# Shaping a minibinder against a transposase helix-turn-helix protein

Target, an IS30-like transposase HTH domain-containing protein from Oscillospiraceae: MIITTKRTNRCFSAPSLDFYIPRQEETTGERQVLRHLLQYGCRRCLSPAEQELIRLRYEQGKTVAAIAAEKGRAPSSISRSLRTAREKLYRFTEEAREIGQLCGMLRRQLQ

Starting minibinder, 79 residues: MKEAMRMARRLEKRFGPDLLELFAPIALEQALSEVPEERRDEFRRRFRRALKRLSRSGRAADRVIALSYRIEEIKRELQ

This is the structural model for those sequences.
Amino acid sequence: MIITTKRTNRCFSAPSLDFYIPRQEETTGERQVLRHLLQYGCRRCLSPAEQELIRLRYEQGKTVAAIAAEKGRAPSSISRSLRTAREKLYRFTEEAREIGQLCGMLRRQLQ
Amino acid sequence: MKEAMRMARRLEKRFGPDLLELFAPIALEQALSEVPEERRDEFRRRFRRALKRLSRSGRAADRVIALSYRIEEIKRELQ
Repeated sequence: MIITTKRTNRCFSAPSLDFYIPRQEETTGERQVLRHLLQYGCRRCLSPAEQELIRLRYEQGKTVAAIAAEKGRAPSSISRSLRTAREKLYRFTEEAREIGQLCGMLRRQLQ
Repeated sequence: MKEAMRMARRLEKRFGPDLLELFAPIALEQALSEVPEERRDEFRRRFRRALKRLSRSGRAADRVIALSYRIEEIKRELQ
């Protein structure tokens, strides 16, 4: 995978494979690289509270309503926090895009 | 090569010692696209060994460059 986040008109509106973390039996390829980058981005760019919300929503598959009930917060508050967290992760992947450019540059120069 | 080194050092300033952690999986996937399917498992084994053998005392930018040189060597070994 080149780090390119080619976005469609629906990239923010649905739970997508961008946040899917495949089981270990799915071992290589572009999905594995994206998973690694998103795990790093979560650790670096998100608060512990945001990391927890991402885990509950996308790893455990809980609805916004269920998370809101569990946390004693309004569903709109949970939804807003998740949107902020997703936006931070997308910004991180754009910042990391230059790493793919470096990789391509080195590959061309050293062949 | 001076341009690649300048970029590597700039990215090192942004990502610190984590640069190699981010670079390695990207470099592996880009390299695998140029490796025949039947040789990809062997390539992965040599890549992993190369990653473990990188000097830990070097700067992340230098480690990225060293890994890139090794990647191209492995490609030639598996032609």

The site was largely helical. The target's Ile99, Leu102, Cys103, Leu106 and Leu110 formed a hydrophobic strip bordered by Glu98 and Arg107, with Val33, His36 and Tyr40 alongside. Binder helices 1, 2 and 4 covered this surface. All structures and binding changes here were computed, not measured.

Below, substituted residues belong to the binder and the residues they touch belong to the target. The starting design served as the first lead.

## The hydrophobic strip and its borders

The first design was A4M/F23L/E29H. Ala4 had touched Met105 and Leu106, Phe23 had covered Ile99, Leu102, Cys103 and Leu106, and Glu29 had met Gly29 and Val33. Predicted binding was neither tighter nor looser, so the lead stayed. Met4 reached Gln109 and His29 reached Glu30, while Leu23 let go of Leu102 and Leu106. Gains and losses may have cancelled.

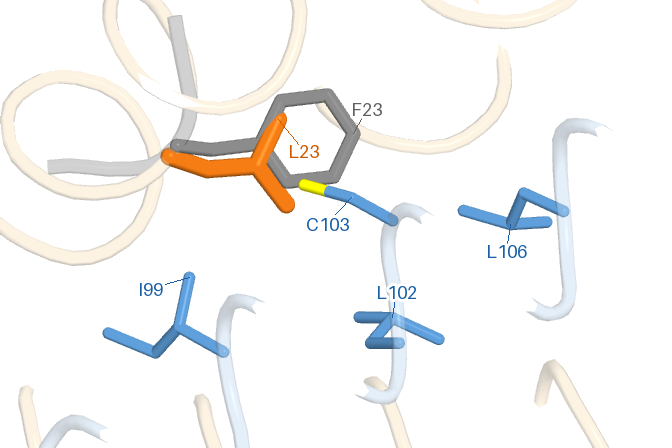
F23L beside target Ile99, Leu102, Cys103 and Leu106, with the old side chain gray, the new one orange and target residues blue. In every panel, a dashed line is a polar contact in that particular model; a bond that most other predictions lack is treated as absent in the text.

In D18E/R44E/S68T/R76D, Asp18 had hydrogen-bonded to Tyr40, Ser68 had touched Leu106, Arg76 had grazed Leu110, and the binder's Arg44 had no stable partner. This design was expected to bind less tightly than the current lead. Glu18 gained a salt bridge to the target's Arg44 and Thr68 reached Leu110, but binder Glu21 lost its bridge to Arg43. These contacts did not clearly explain the decline.

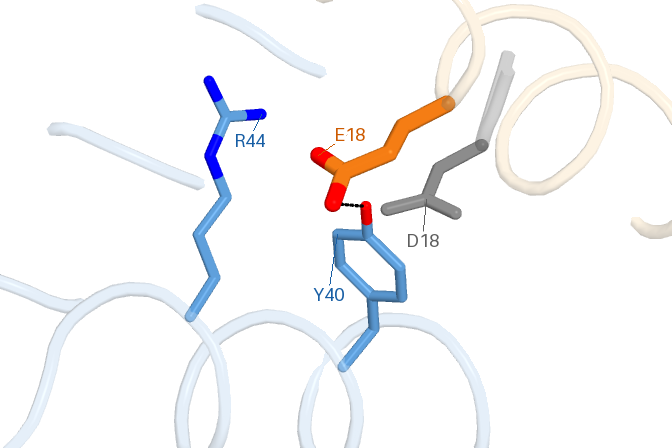
D18E with target Tyr40 and Arg44.

F15L/E34L/E72P replaced Phe15 on Glu95, Ala96 and Ile99, Glu34 in its salt bridge with Arg107, and Glu72 on Leu110. Modelled binding suffered badly, and no reliable complex emerged. Leucine could not keep the charge pair, and proline, lacking a backbone NH, may have disrupted helix 4.

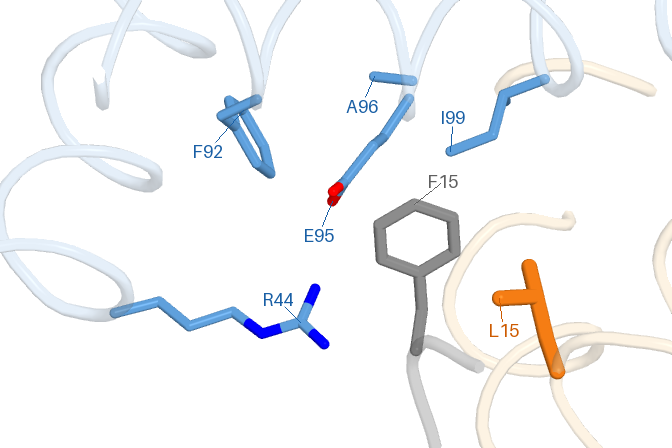
F15L, overlaid on the earlier pose, with target Phe92, Glu95, Ala96 and Ile99.

F23Q/I26Y/A27L/E34D altered Phe23 on the strip, Ile26 on Ile99 and Cys103, Ala27 at the fringe of Cys103, and Glu34 opposite Arg107. The predicted result was a looser binder. Tyr26 spread to Val33, Leu37 and Gly100, Leu27 met Cys103, and Asp34 kept the salt bridge. Gln23 retained only Ile99, so a polar group on the hydrophobic strip was a plausible cost.

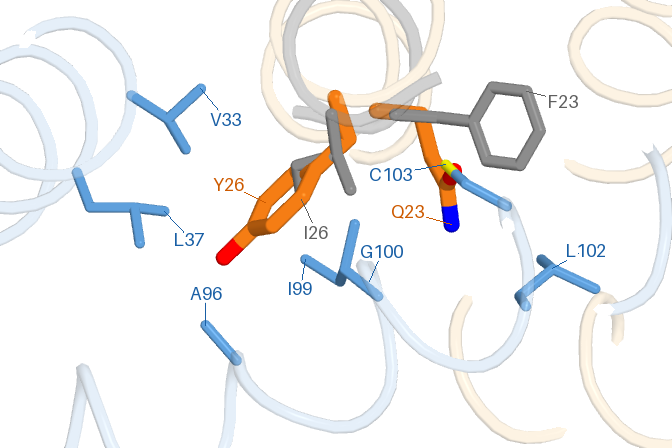
I26Y and F23Q with target Val33, Leu37, Ile99, Leu102 and Cys103.

Next came A4L/D18V/Q30N/R44Y. Ala4 had rested on Met105 and Leu106, Asp18 and Gln30 had hydrogen-bonded to Tyr40 and Arg107 respectively, and the binder's Arg44 had no lasting contact. The design was predicted to hold the target less tightly. Leu4 added Leu102 and Gln109, but Val18 and Asn30 made neither hydrogen bond, perhaps outweighing the extra packing.

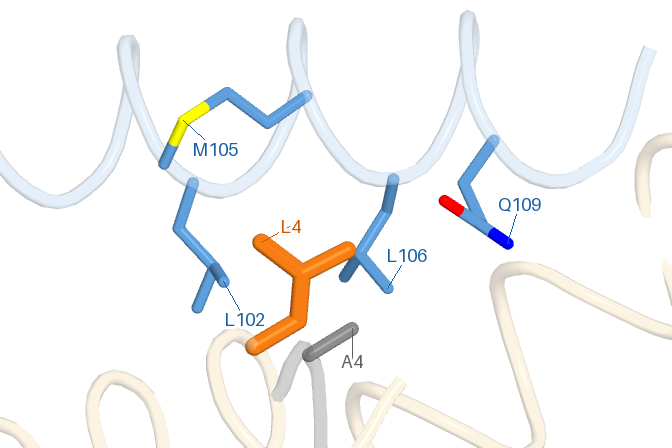
A4L with target Leu102, Met105, Leu106 and Gln109.

F15Y/D18L/F23I changed both phenylalanines on Ile99, along with the aspartate bonded to Tyr40. These substitutions sharply weakened computed binding and left no dependable pose. Leucine could not reproduce the side-chain hydrogen bond, and branched isoleucine may have fitted the strip poorly, but no single cause could be separated.

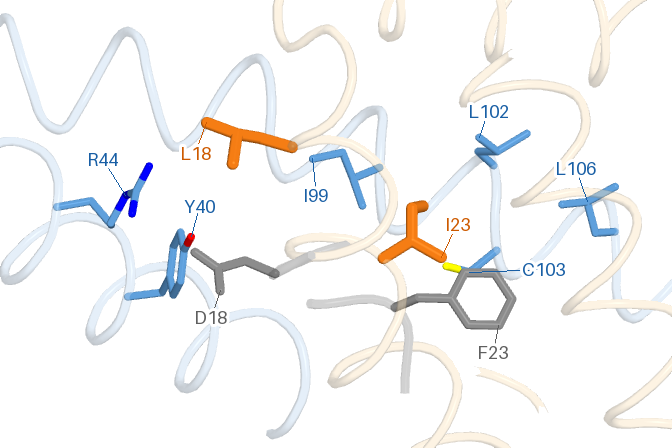
F23I and D18L with target Tyr40, Ile99, Leu102 and Leu106.

## Around the target's Tyr40 and Ile99

Before L22V/P25Y/E34D/K75R, Leu22 had spanned Tyr40 and Ile99, Pro25 had touched His36, Glu34 had paired with Arg107, and Lys75 had sat near that same positive charge. The change likely made a looser binder. Val22 added Phe92, Tyr25 reached Tyr40, Asp34 kept its bridge, and Arg75 brushed Gln111. Binder Asp18 no longer packed against Tyr40 and Glu21 lost Arg43, suggesting an unfavorable rearrangement along this edge.

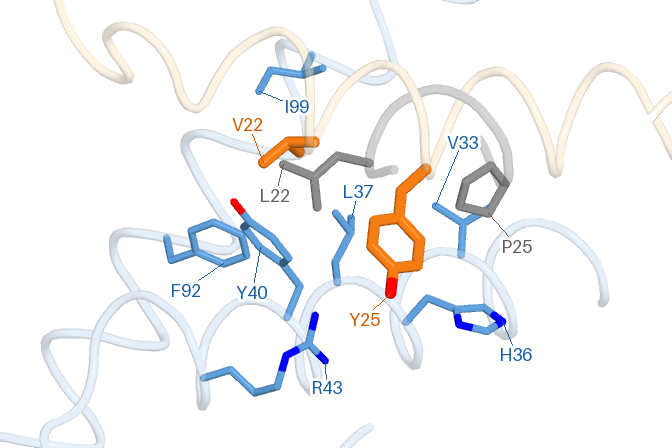
L22V and P25Y with target His36, Tyr40, Phe92 and Ile99.

A4V/D18I/L22D/I26W replaced Ala4 on Met105 and Leu106, Asp18 on Tyr40, and Leu22 and Ile26, both on Ile99. Binding was expected to be far weaker, and the binder could not be placed with confidence. Burying a carboxylate at position 22 was probably costly, and tryptophan may have crowded position 26.

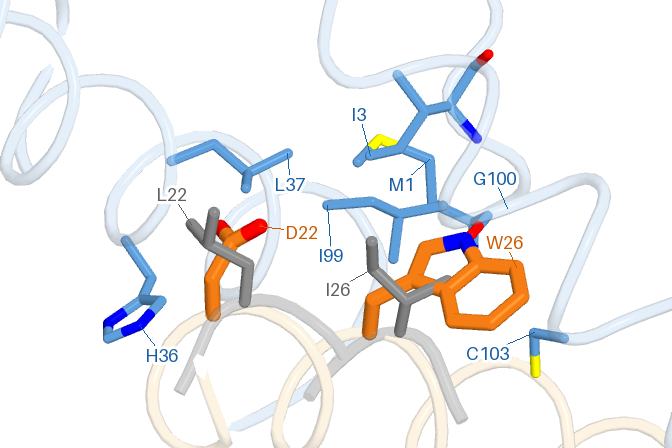
I26W and L22D, overlaid on the earlier pose, with target His36, Leu37, Ile99 and Cys103.

In M7D/F15G/L22M, Met7 had lain across Glu98, Gln101 and Leu102, while Phe15 and Leu22 had shared Ile99. This hurt predicted binding severely, again with no trustworthy complex. Aspartate may have repelled the target's Glu98, and glycine removed an aromatic ring while probably loosening helix 1.

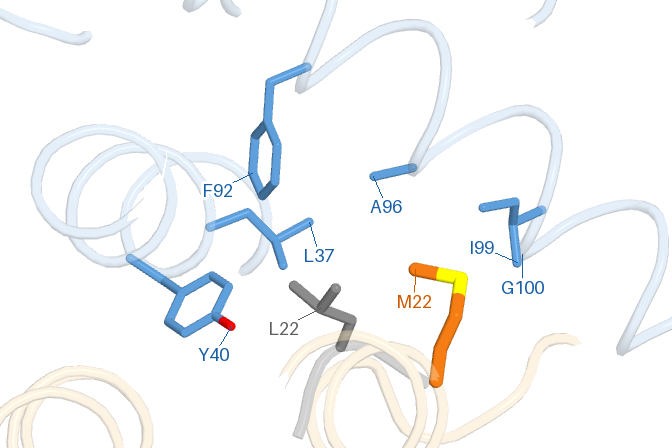
L22M with target Leu37, Tyr40, Phe92 and Ile99.

D18Y/E21Y/Q30F/S68Y introduced aromatic rings where Asp18 had bonded to Tyr40, Glu21 had engaged His36, Tyr40 and Arg43, Gln30 had met Cys103 and Arg107, and Ser68 had touched Leu106. The model indicated a much looser binder. The pose shifted: Phe30 moved onto Val33, Leu37 and Gly100, and Tyr68 spread along the strip, while Tyr18 and Tyr21 found no stable partners. The added bulk may have displaced helix 2.

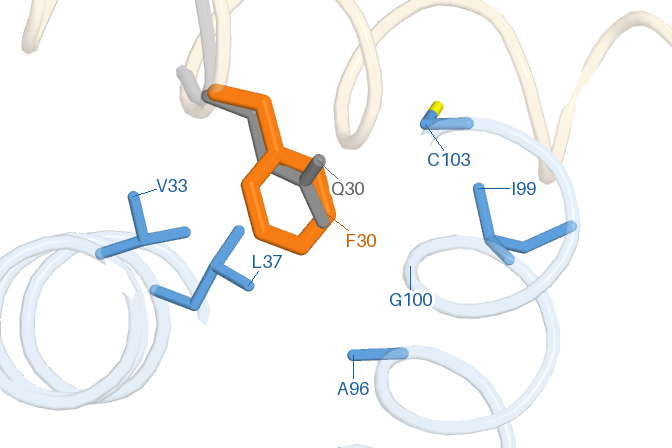
Q30F, with the old binder overlaid on the new pose, beside target Val33, Leu37, Gly100 and Cys103.

## From the target's Met105 across to Val33

A4P/M7Q/E34D changed Ala4 on Met105 and Leu106, Met7 on Glu98, Gln101 and Leu102, and Glu34 opposite Arg107. This design was predicted to bind more tightly and became the current lead. Pro4 added Gln109, Gln7 hydrogen-bonded to the backbone of Glu98 while still touching Leu102, and Asp34 kept the salt bridge. Binder Ser33 also bonded to Arg107, although Gln30 lost that bond. Proline is often tolerated near a helix's start, and glutamine may have suited the strip's polar border.

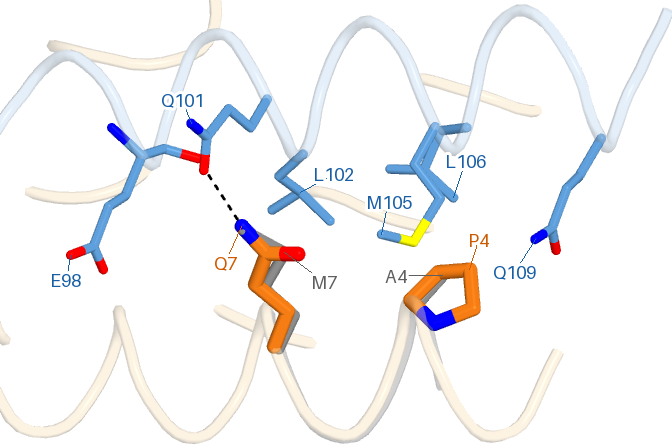
M7Q and A4P with target Glu98, Leu102, Met105, Leu106 and Gln109.

R14K/L22H/F23W/D34N altered the salt bridges from Arg14 to Glu98 and Asp34 to Arg107, plus Leu22 and Phe23 around Ile99. Computed binding fell far below that of the current lead. In a shifted pose, Lys14 kept its bridge, but His22 made only glancing contacts, Trp23 held only Ile99, and Asn34 left Arg107. The new rings probably fitted the hydrophobic center poorly.

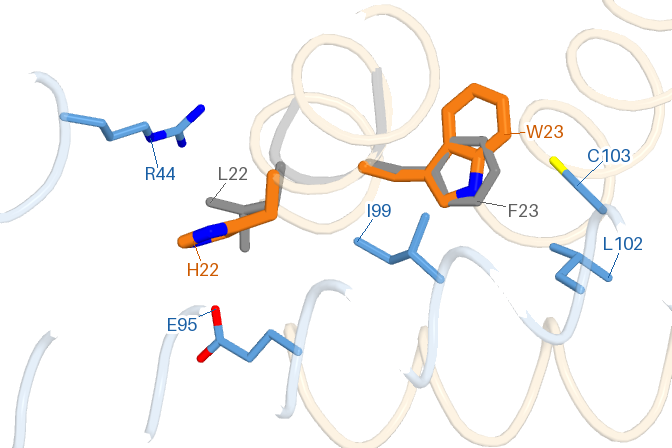
F23W and L22H, with the old binder overlaid on the new pose, beside target Glu95, Ile99, Leu102 and Cys103.

In P25I/I26F/S33R/S68A, Pro25 had touched His36, Ile26 had contacts including Ile99 and Cys103, Ser33 had bonded to Arg107, and Ser68 had met Leu106. The substitutions likely made a tighter binder, which took over as lead. Ile25 added Val33, Ala68 stayed on Leu106, and Phe26 covered Val33, Leu37, Ala96, Ile99, Gly100 and Cys103. Its ring may have filled room left by the target's small alanine and glycine, outweighing the positive charge that Arg33 placed near Arg107.

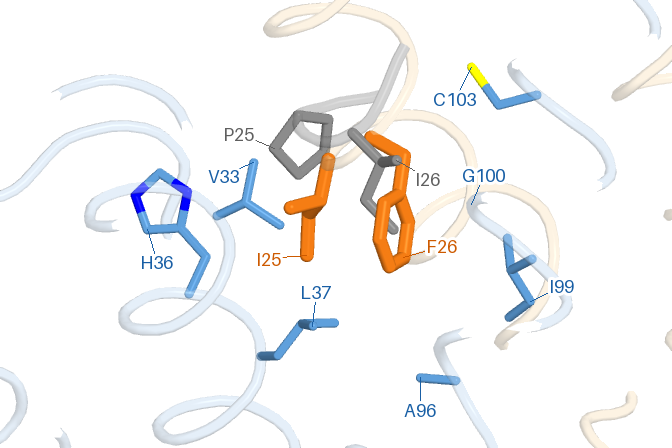
I26F and P25I with target Val33, His36, Leu37, Ala96 and Gly100.

E3F/R14F/L22R/E72Q replaced Glu3 on Met105, Arg14 paired with Glu98, Leu22 among Tyr40, Phe92 and Ile99, and Glu72 on Leu110 and Gln111. The binder was expected to hold far less tightly, and its placement was uncertain. Removing a charge pair while forcing arginine into a hydrophobic pocket offered a likely explanation.

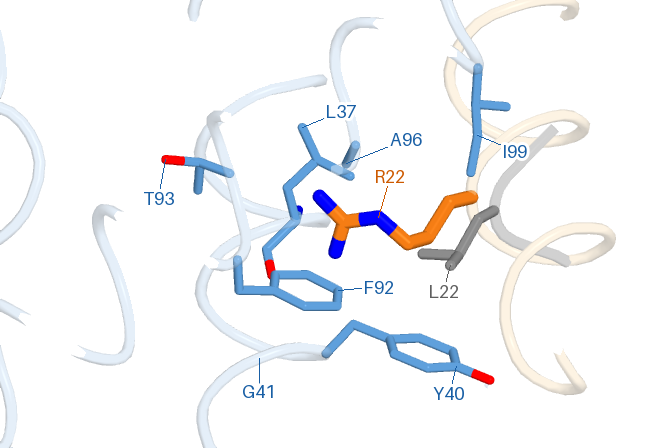
L22R, overlaid on the earlier pose, with target Leu37, Tyr40, Phe92 and Ile99.

P4A/I25P/Q30G restored two starting residues and removed a side chain. Pro4 had touched Met105, Leu106 and Gln109, Ile25 had covered Val33 and His36, and Gln30 had met Cys103 and the Gly104 backbone. Predicted binding weakened. Ala4 kept only Leu106, binder Gln7 lost its hydrogen bond, and Gly30 bonded to Arg107 through its backbone. Pro25 retained both partners, but proline and glycine may have destabilized helix 2.

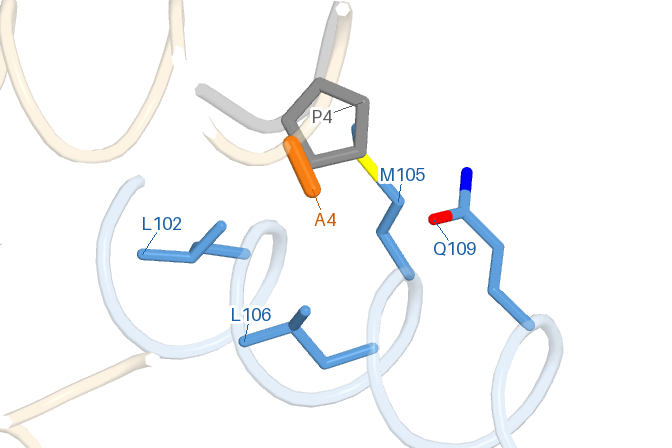
P4A with target Leu102, Met105, Leu106 and Gln109.

## The pockets beside the target's Phe92 and Ala96

In Q7A/R14Y/L22A/I65L, Gln7 and Arg14 had engaged Glu98, Leu22 had sat among Tyr40, Phe92 and Ile99, and Ile65 had touched Leu106. The modelled outcome was a looser binder. Tyr14 gave up its salt bridge for contacts with Arg44, Arg91, Phe92 and Glu95, while Ala7, Ala22 and Leu65 only grazed the target. The new ring apparently could not offset these losses.

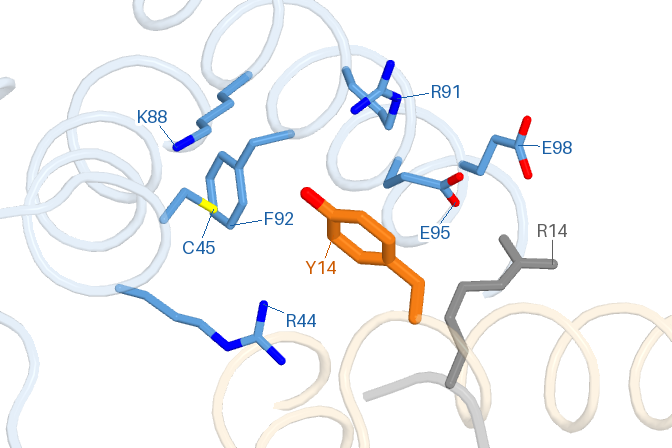
R14Y with target Arg44, Arg91, Phe92, Glu95 and Glu98.

F15L/F26Y/D34N/L51A changed Phe15 on Glu95 and Ile99, Phe26 in the pocket by Ala96, Asp34 paired with Arg107, and Leu51, which had no stable target contact. This design was predicted to bind much less tightly. Leu15 lost Ile99, Tyr26 lost Leu37 and Ala96, and Asn34 disengaged. Thinner packing and the missing charge pair probably contributed, and Ala51 may have weakened the binder's own fold.

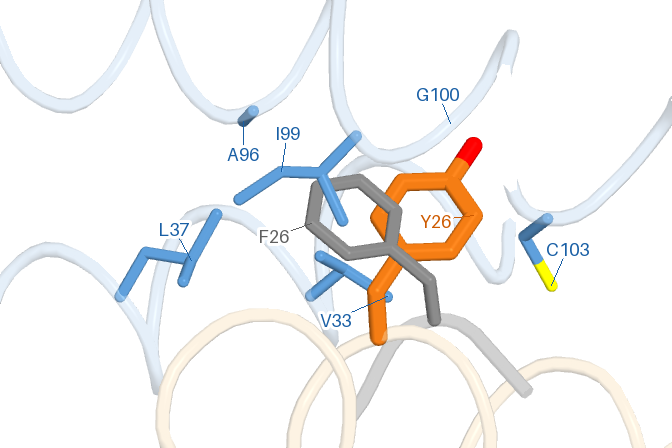
F26Y with target Val33, Leu37, Ala96, Ile99 and Gly100.

E21D/F26Y/Q30A/E72F replaced Glu21 on Tyr40, Phe26 in its pocket, Gln30 by Cys103 and Gly104, and Glu72 on Leu110 and Gln111. It improved predicted binding and became the lead. Tyr26 kept the phenylalanine's contacts and hydrogen-bonded to the backbone of Ala96. Asp21 bonded to Tyr40, Ala30 rested against Arg107, and Phe72 met Leu110. The new hydrogen bonds may have helped, though tyrosine at 26 had also appeared in designs that fared worse, so its value seemed to depend on the accompanying substitutions.

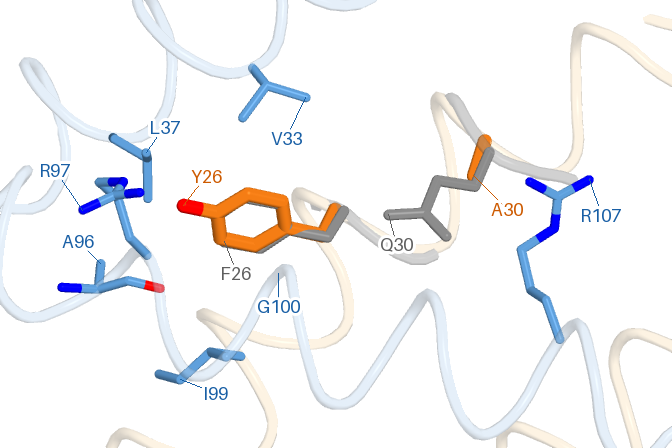
F26Y and Q30A with target Leu37, Ala96, Ile99, Gly100 and Arg107.

## What this target wants from a binder

That last design was the best overall, with a confidently modelled interface and far stronger predicted binding than the start. It carried A4P/M7Q/E21D/P25I/I26Y/Q30A/S33R/E34D/S68A/E72F.

Final sequence: MKEPMRQARRLEKRFGPDLLDLFAIYALEAALRDVPEERRDEFRRRFRRALKRLSRSGRAADRVIALAYRIFEIKRELQ

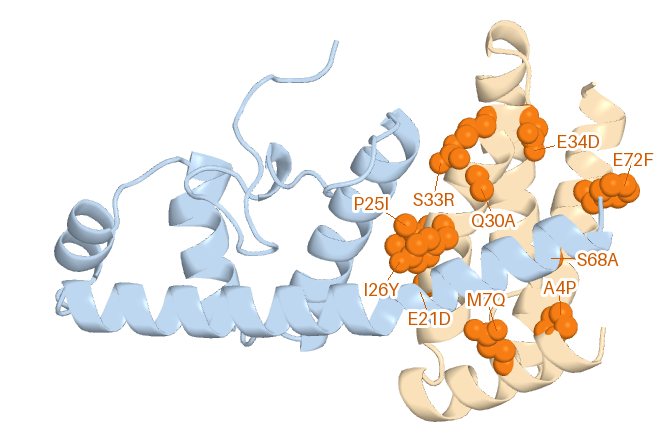
The whole final complex, with the target pale blue, the binder pale orange, and side chains that differ from the start as orange spheres.

No substitution was tested alone, so these preferences were inferred from combinations. The predictions favored a hydrophobic center around the target's Ile99, built from binder Leu11, Phe15, Leu19, Leu22 and Phe23. Every design that changed position 15 or 22 fared worse, and at 23 only leucine appeared in a design that held level. Beside this center, they favored phenylalanine or tyrosine at 26, over the target's Ala96 and Gly100, with isoleucine at 25. Binder Pro4, Ile65, Ala68, Tyr69 and Phe72 covered the strip toward the target's Leu106 and Leu110.

At the rim, the predictions favored matched polar partners: binder Gln7, Arg10 and Arg14 for the target's Glu98, aspartates at 18 and 21 for its Tyr40, and an acidic residue at 34 for its Arg107. They argued against charged or polar side chains at 22 and 23, tryptophan at 23 or 26, glycine or proline in mid-helix, and trading the polar contacts at 14, 18 and 34 for hydrophobic bulk.